The starting design was a 79-residue helical minibinder that laid its second helix across the strands of its target, a bacterial DUF6883 domain-containing protein. All structures and effects on binding described here were computed, not measured.

Target sequence: MKLPYGNLVDRQQIIDKLTTYSLNFEHKEGKHKARLFRDQLGIVLENQEILLTALLQAAINKELMYQTTSEYGNKYVIDFNLTTEVGTSIIRSCWIIRIGEVYPRLITVYPID

Starting binder: SRREAEEDAAFQATLTFDEREEAEIHADLFVQRVEQVRASGRVTRAAIRRLRRAFRELVQRRHVTKSQRRRAREKLDGL

Structure prediction before any mutation:
Amino acid sequence: MKLPYGNLVDRQQIIDKLTTYSLNFEHKEGKHKARLFRDQLGIVLENQEILLTALLQAAINKELMYQTTSEYGNKYVIDFNLTTEVGTSIIRSCWIIRIGEVYPRLITVYPID
Amino acid sequence: SRREAEEDAAFQATLTFDEREEAEIHADLFVQRVEQVRASGRVTRAAIRRLRRAFRELVQRRHVTKSQRRRAREKLDGL
């Protein structure tokens, strides 16, 4: 099974999440993810397109690793491999389709290996 | 319990929406991982050690509620 409405993911919503959180070295919680991306894959805000493109493709093409229903909508996890000049990691991406919406939003993303 | 639920609600009020949803996902994934180890029939010392390490990370870094932690601990202890 694949992410429902994966072709309707908003590119700008992902950019905003990466900019303000997952690749943000100034964010209290996000800085830990930003460090992992830099150290394992060489991904930072300046080259975020590598991760953005991978996320957009995964949202369309990858099988779900996990799904659940919550009070606020349906949540999904996609794990996928990403290789850069620095290395290869498994990326965990977490998504939600909120009640009343017909598109996924990125909740978080980070390397797990 | 009602007190635990009230404490969890107060704790969650300090988190953003995405932080709460992320915590629920990680708690559920941990429980799922425990069940997969049980179903494999290979509950080794190494597997338990890795699960205990993952449990500590869940509790320390994933903003889980007391009820989420308790459920995860009960599943782990049942191996």
């Amino acid at each position: 099974m694949k992410l429902p409405y994966g072709n309707l993911v908003d590119r700008q919503q992902i950019i905003d999440k990466l900019t303000t959180y997952s690749l943000n070295f100034e964010h209290k919680e996000g800085k830990h993810k930003a460090r992992l991306f830099r150290d394992q894959l060489g991904i930072v805000l300046e080259n975020q397109e590598i991760l953005l493109t991978a996320l957009l493709q995964a949202a369309i093409n990858k099988e779900l690793m996990y799904q659940t229903t919550s009070e606020y909508g349906n949540k999904y996890v996609i794990d996928f491999n990403l290789t850069t000049e620095v290395g290869t990691s498994i990326i965990r991406s977490c998504w939600i389709i909120r009640i009343g919406e017909v598109y996924p939003r990125l909740i978080t993303v980070y390397p797990i290996d | 319990s009602r007190r635990e639920a009230e404490e969890d609600a107060a704790f969650q009020a300090t988190l953003t929406f995405d932080e709460r949803e992320e915590a629920e996902i990680h708690a559920d994934l941990f429980v799922q991982r425990v069940e997969q180890v049980r179903a494999s029939g290979r509950v080794t010392r190494a597997a338990i050690r890795r699960l205990r390490r993952a449990f500590r990370e869940l509790v320390q870094r994933r903003h889980v509620t007391k009820s989420q932690r308790r459920r995860a601990r009960e599943k782990l202890d049942g191996l």

Along helix 2, the binder's F17, I25 and L29 made nonpolar contacts, while H26 and D28 hydrogen-bonded to target tyrosines. Its acidic D18, E21, E22 and E24 paired with target lysines. From a loop after helix 3, the binder's R62 and H63 reached the target's Y110 and E29, respectively.

Round 1 tried H63N in that loop, where the histidine had been hydrogen-bonded to the target's E29 and resting against it. The modelled interface was essentially unchanged. The asparagine hardly reached E29, which suggests that this contact contributed little. The starting design was kept.

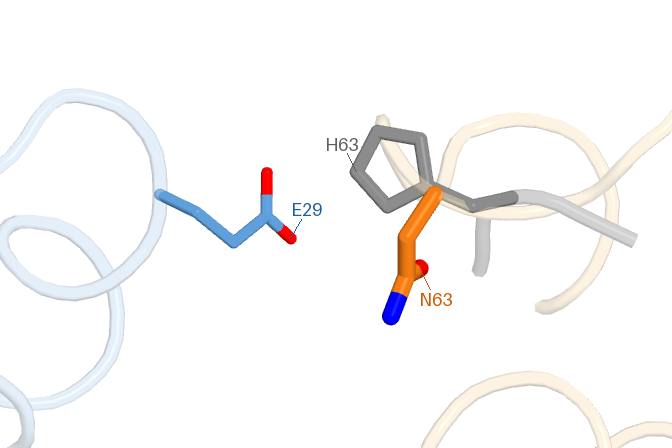
H63N beside target E29, with the old side chain in gray, the new one in orange and the target in blue. Throughout, dashed lines are the polar contacts of just the one model drawn; the text counts only contacts that most of the models share.

Round 2 combined D28E+H63K, replacing the helix 2 aspartate that hydrogen-bonded to target Y66 and the histidine facing target E29. Again the modelled interface held about level. E28 leaned on Y66 without the hydrogen bond, and K63 formed a salt bridge with E29. Both positions seemed tolerant, but neither mutation was carried forward.

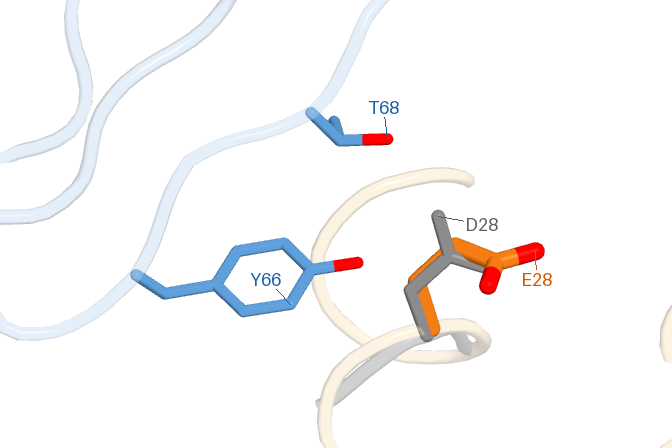
D28E, shown with the target's Y66 and T68.

In round 3, L29Y altered a helix 2 leucine nestled against the target's M65, Y66 and R92. The modelled interface deteriorated. The binder could no longer be placed with confidence, so there were no new contacts to inspect; tyrosine may simply be too long and rigid for this spot.

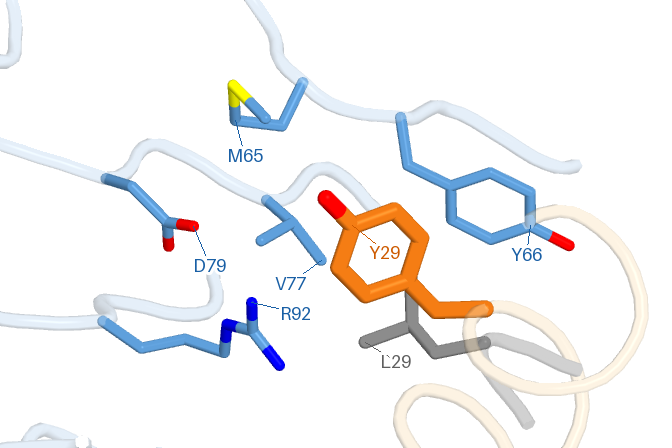
L29Y among target residues M65, Y66, V77 and R92.

Round 4 tested E22H+L29Y, adding to that mutation the replacement of a helix 2 glutamate that paired with target K33 and touched T108. This time the modelled interface deteriorated sharply, with no reliable pose. Since the pair fared worse than L29Y alone, the histidine probably did harm of its own, perhaps by removing the charge opposite K33.

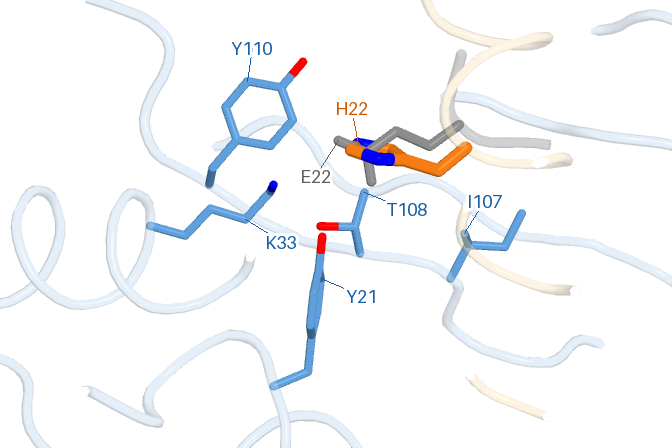
E22H near the target's Y21, K33, T108 and Y110.

Round 5 brought E19Y+I25F, both on helix 2. E19 only grazed the target's E29, whereas I25 sat against its Y66, K75 and C94. A large deterioration of the modelled interface followed, and the binder's position became uncertain. A ring crowding the isoleucine's site is a plausible cause, though the two mutations were not separated.

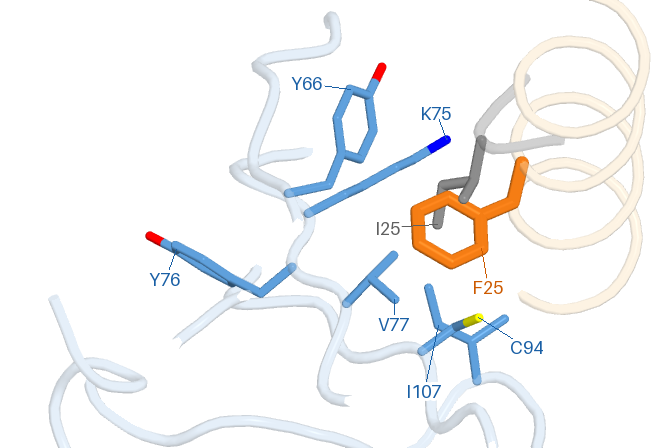
I25F with target Y66, K75, V77 and C94 around it.

D18F+E21Y, in round 6, exchanged two helix 2 acids for aromatics. D18 had paired with target K17 and touched I107; E21 had hydrogen-bonded to target S70 and held K75 through both a salt bridge and a backbone hydrogen bond. The modelled interface deteriorated badly, leaving no trustworthy arrangement. Lost charge pairs, added bulk or both could have been responsible.

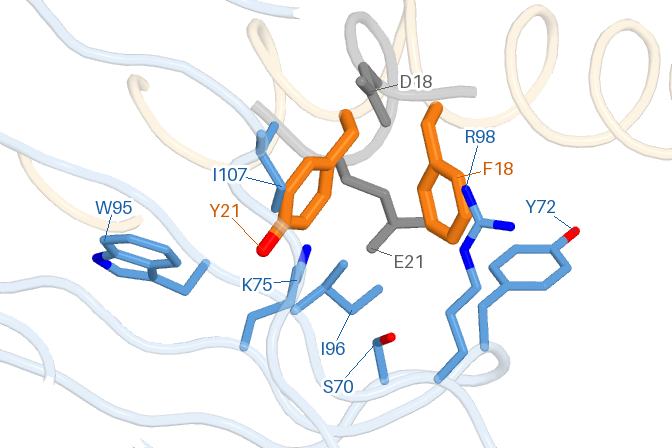
D18F+E21Y laid onto the earlier design's pose, with target S70, Y72, K75, I96 and I107.

Round 7 made I25K+L29I, changing the aliphatic residues that met the target's Y66, one also touching C94 and the other R92. The modelled interface deteriorated steeply, and no convincing complex emerged. Burying a lysine near target K75 would probably be costly, though isoleucine's different branching at position 29 may also have mattered.

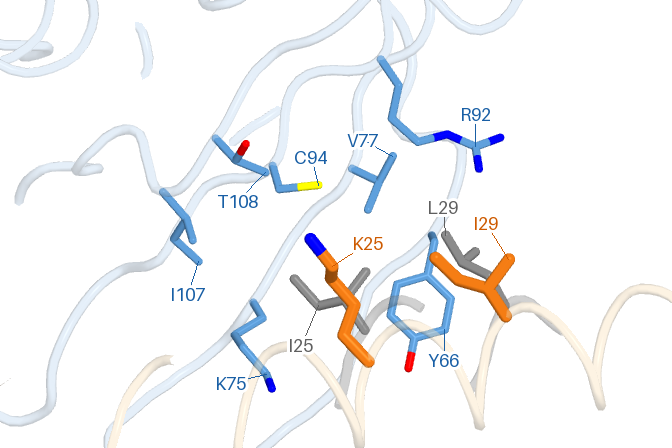
I25K+L29I laid onto the earlier design's pose, with target Y66, K75, V77, R92 and C94.

Round 8 changed only the isoleucine lying against target Y66, K75 and C94, with I25W. The result was a severe deterioration of the modelled interface and no dependable placement. Together with the phenylalanine and lysine variants, this suggested a snug site suited to a modest nonpolar side chain.

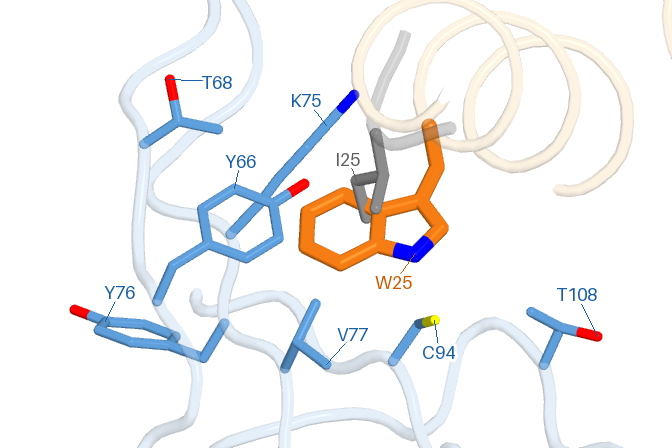
I25W beside the target's Y66, K75, V77 and C94.

In round 9, E24W replaced a helix 2 glutamate that formed a salt bridge with target K75. The modelled interface deteriorated, and the pose was too uncertain to read. Tryptophan cannot supply a negative charge to the lysine, which may account for the loss, as may its size.

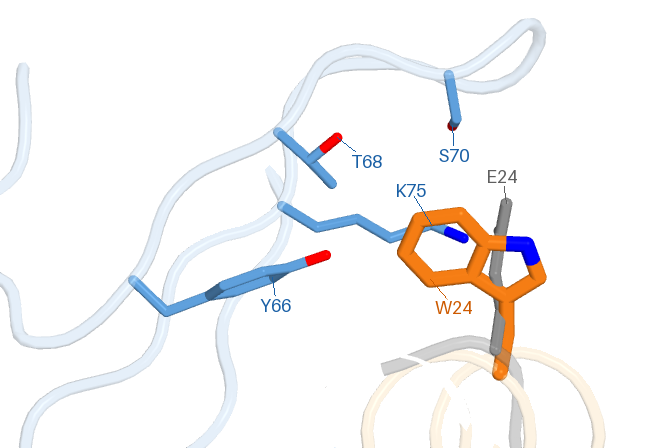
E24W with target Y66, T68, S70 and K75.

Round 10 applied E24D+D28Q to the acids facing the target's K75 and Y66. There was little change in the modelled interface. D24 preserved the salt bridge, and Q28 touched and hydrogen-bonded to both Y66 and target T68. Those extra contacts brought no evident net benefit, so the starting design remained the best design so far.

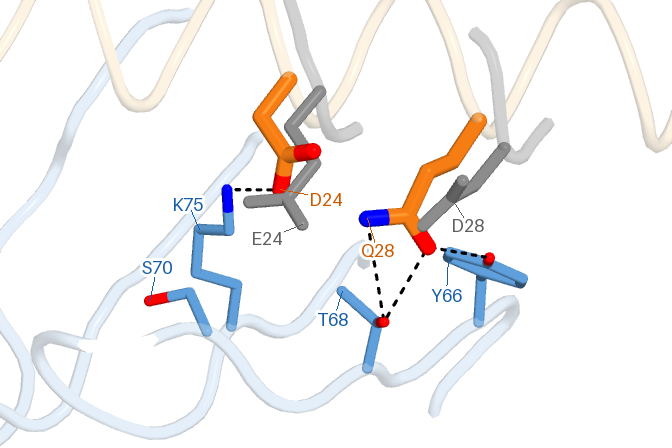
E24D+D28Q opposite the target's Y66, T68, S70 and K75.

E22Q, in round 11, kept the shape of the glutamate next to target K33 and T108 while removing its charge. The modelled interface deteriorated, with the binder lacking a well-defined position. Because an amide is so close in size to the acid, the lost salt bridge was the likeliest explanation.

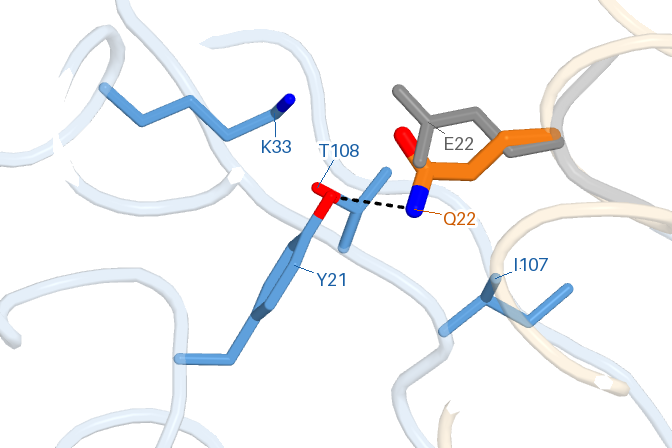
E22Q among target residues Y21, K33, I107 and T108.

Round 12 made the same exchange one residue earlier, E21Q, at the glutamate engaging target S70 and K75. The modelled interface improved greatly. Q21 gave up the salt bridge and the bond to S70, but hydrogen-bonded to K75 and settled against the target's I96 and I107. A neutral amide probably sits more comfortably than a charge beside those isoleucines, and the binder's E24 still paired with K75. This became the best design so far.

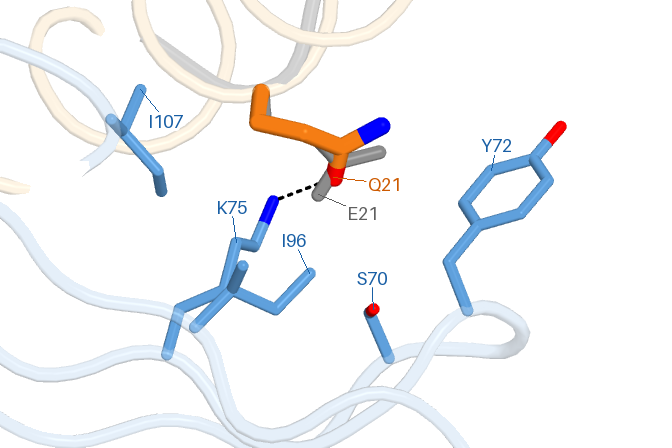
E21Q with the target's S70, Y72, K75, I96 and I107.

On that background, round 13 tried F17D+R62P. F17, on helix 2, lay against target Y72, I96 and R98, while the loop's R62 touched target Y110 and sat near the similarly charged K33. The modelled interface deteriorated markedly. D17 made no lasting contact, P62 touched target E29, and the binder's I25 lost contact with Y66. Stripping the ring from its patch was a likely cost, although proline may also have distorted the loop.

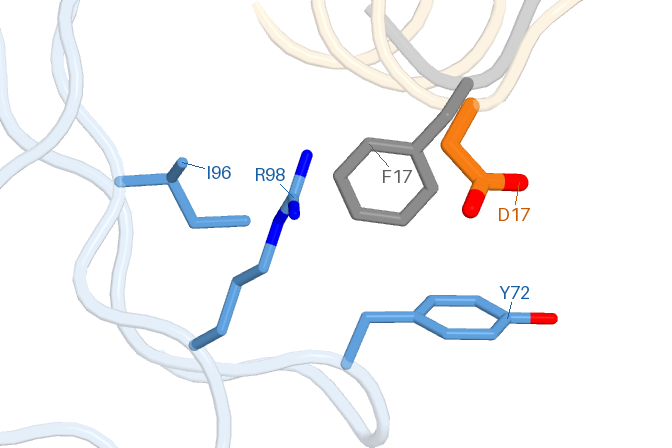
F17D facing target Y72, I96 and R98.

Round 14 revisited the same phenylalanine and arginine, with the same target neighbours, as F17W+R62L. Here too the modelled interface deteriorated heavily. W17 still reached Y72, I96 and R98, but L62 found no stable partner, and the binder's D18 and I25 slipped away from target I107 and Y66. The larger ring may have nudged the helix, or the loop contact may have been missed.

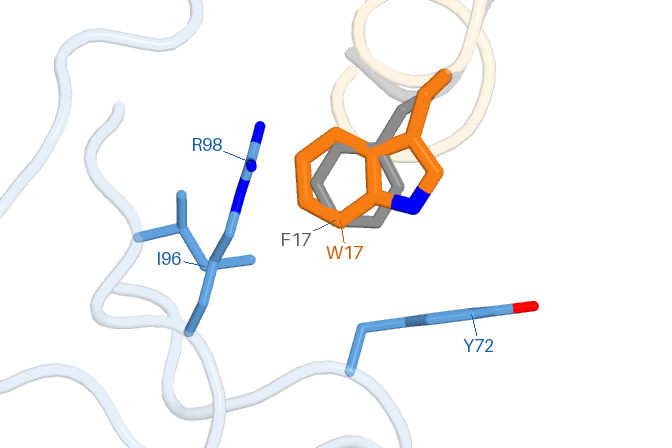
F17W next to the target's Y72, I96 and R98.

Round 15 repeated E22Q, now alongside Q21, again neutralizing the partner of target K33. The modelled interface deteriorated, but this time the contacts could be read. Q22 still touched target T108 while the salt bridge disappeared, and the binder's R62 and H63 no longer rested on target Y110 and E29. That strengthened the case for a negative charge at position 22.

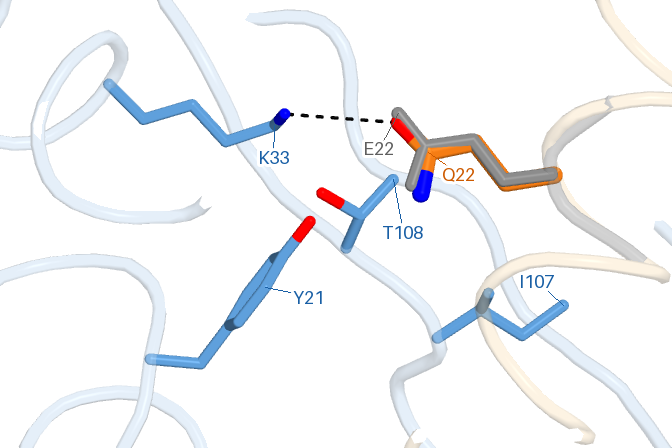
E22Q, drawn with target Y21, K33, I107 and T108.

Round 16 introduced E19Q+D28W, at the glutamate that brushed target E29 and the aspartate bonded to target Y66. A large improvement in the modelled interface resulted. W28 lay against Y66 and target T68 and hydrogen-bonded to the latter, while Q19 had no consistent contact. Elsewhere, the binder's D18 gained a salt bridge to target R105, and H26 lost its hydrogen bond to target Y110. The broad indole plausibly covered the strand better, though removing E19's charge may have helped too. Both mutations were carried forward.

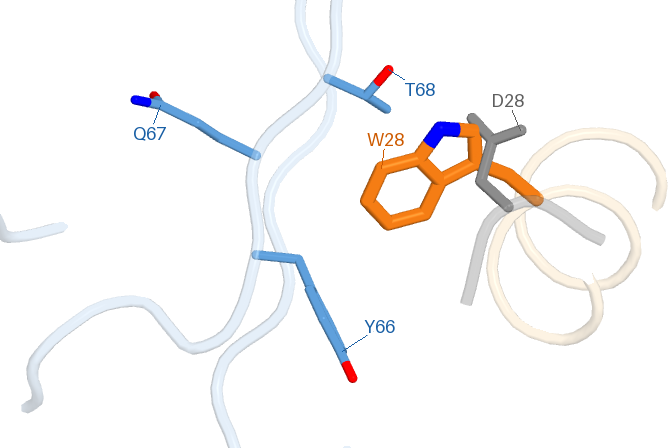
D28W alongside the target's Y66, Q67 and T68.

In round 17 the mutations were H26M+R62Y. H26, on helix 2, rested on target Y110; R62 by now formed a salt bridge with target E29 but also pressed against the target's positive K28. The modelled interface improved. M26 kept the contact with Y110, Y62 hydrogen-bonded to target K33, and the binder's R61 and H63 engaged target H32 and E29. Methionine may suit the aromatic surface, and tyrosine may have eased charge repulsion, but their shares are unknown. The pair joined the best design so far.

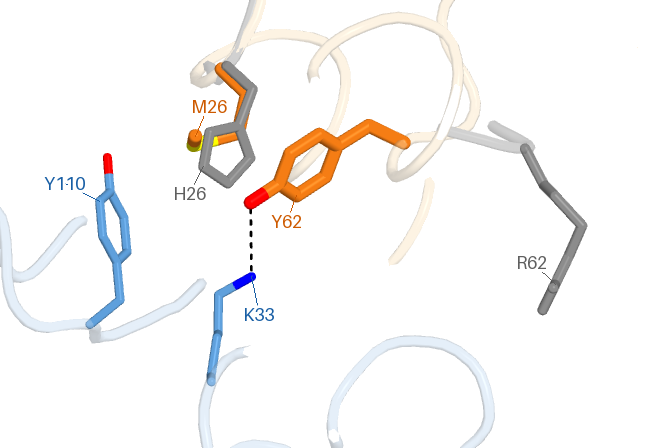
H26M+R62Y with target K33 and Y110, the old binder laid onto the new pose.

Round 18 tested E24D+L29Y. E24 was then bonded to target S70 and K75, and L29 was tucked against target Y66, V77 and R92. The modelled interface deteriorated drastically, and no credible pose remained. Suspicion fell mainly on the tyrosine, which had been harmful alone, whereas D24 had been tolerated in an earlier pairing.

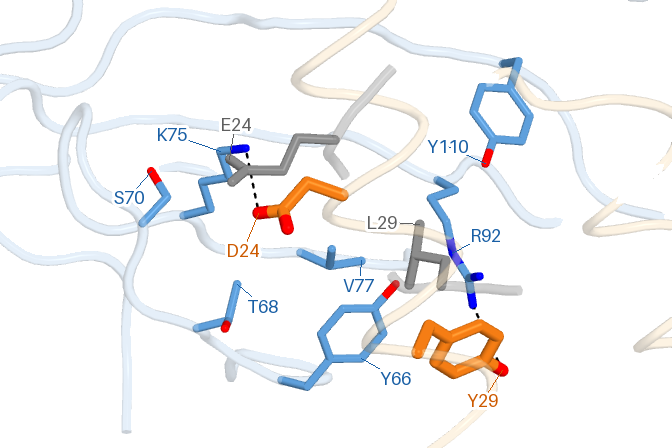
E24D+L29Y with the target's Y66, S70, K75, V77 and R92.

Round 19 made W28L, replacing the tryptophan that spanned target Y66 and T68. The modelled interface deteriorated. Leucine touched only T68 and offered no hydrogen bond, while the binder's L29 lost target R92 and its Q36 lost a bond to Y66. Nonpolar character alone apparently could not replace the indole's reach and polar NH, so W28 stayed.

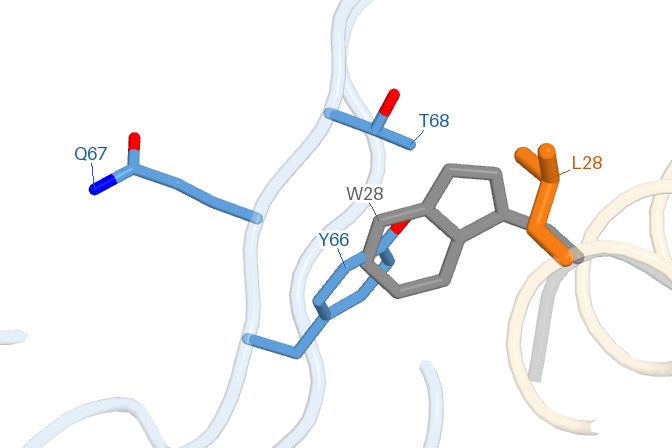
W28L beside target Y66, Q67 and T68.

The best design overall came from round 17 and carried E19Q+E21Q+H26M+D28W+R62Y. Its modelled interface was confidently predicted and greatly improved over the start.

Final binder: SRREAEEDAAFQATLTFDQRQEAEIMAWLFVQRVEQVRASGRVTRAAIRRLRRAFRELVQRYHVTKSQRRRAREKLDGL

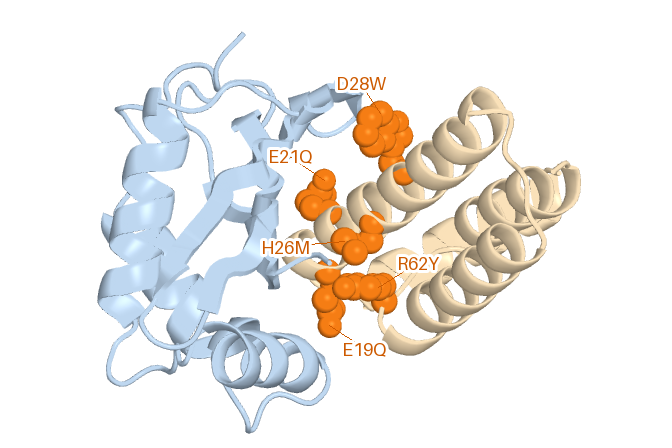
The whole final complex, with the target in pale blue, the binder in pale orange and the side chains that differ from the start as orange spheres.

For this target, the predictions favor a helix with a well-fitted nonpolar face. That means phenylalanine at binder position 17 against target Y72, I96 and R98, isoleucine at 25 against K75, V77 and C94, leucine at 29 against Y66, V77 and R92, and tryptophan at 28 over Y66 and T68. Methionine at 26 and tyrosine at 62 are favored as a pair, while position 63 appears permissive.

They also favor carefully placed charge: acids at binder positions 18, 22 and 24, facing target K17 and R105, K33, and K75 respectively, but a neutral glutamine at 21, beside the target's I96 and I107. The changes to avoid are neutralizing 22 and putting tryptophan at 24 or 25 or tyrosine at 29. On the weaker evidence of paired mutations, the predictions also disfavor phenylalanine or lysine at 25, aromatics at 18 and 21, and aspartate or tryptophan at 17.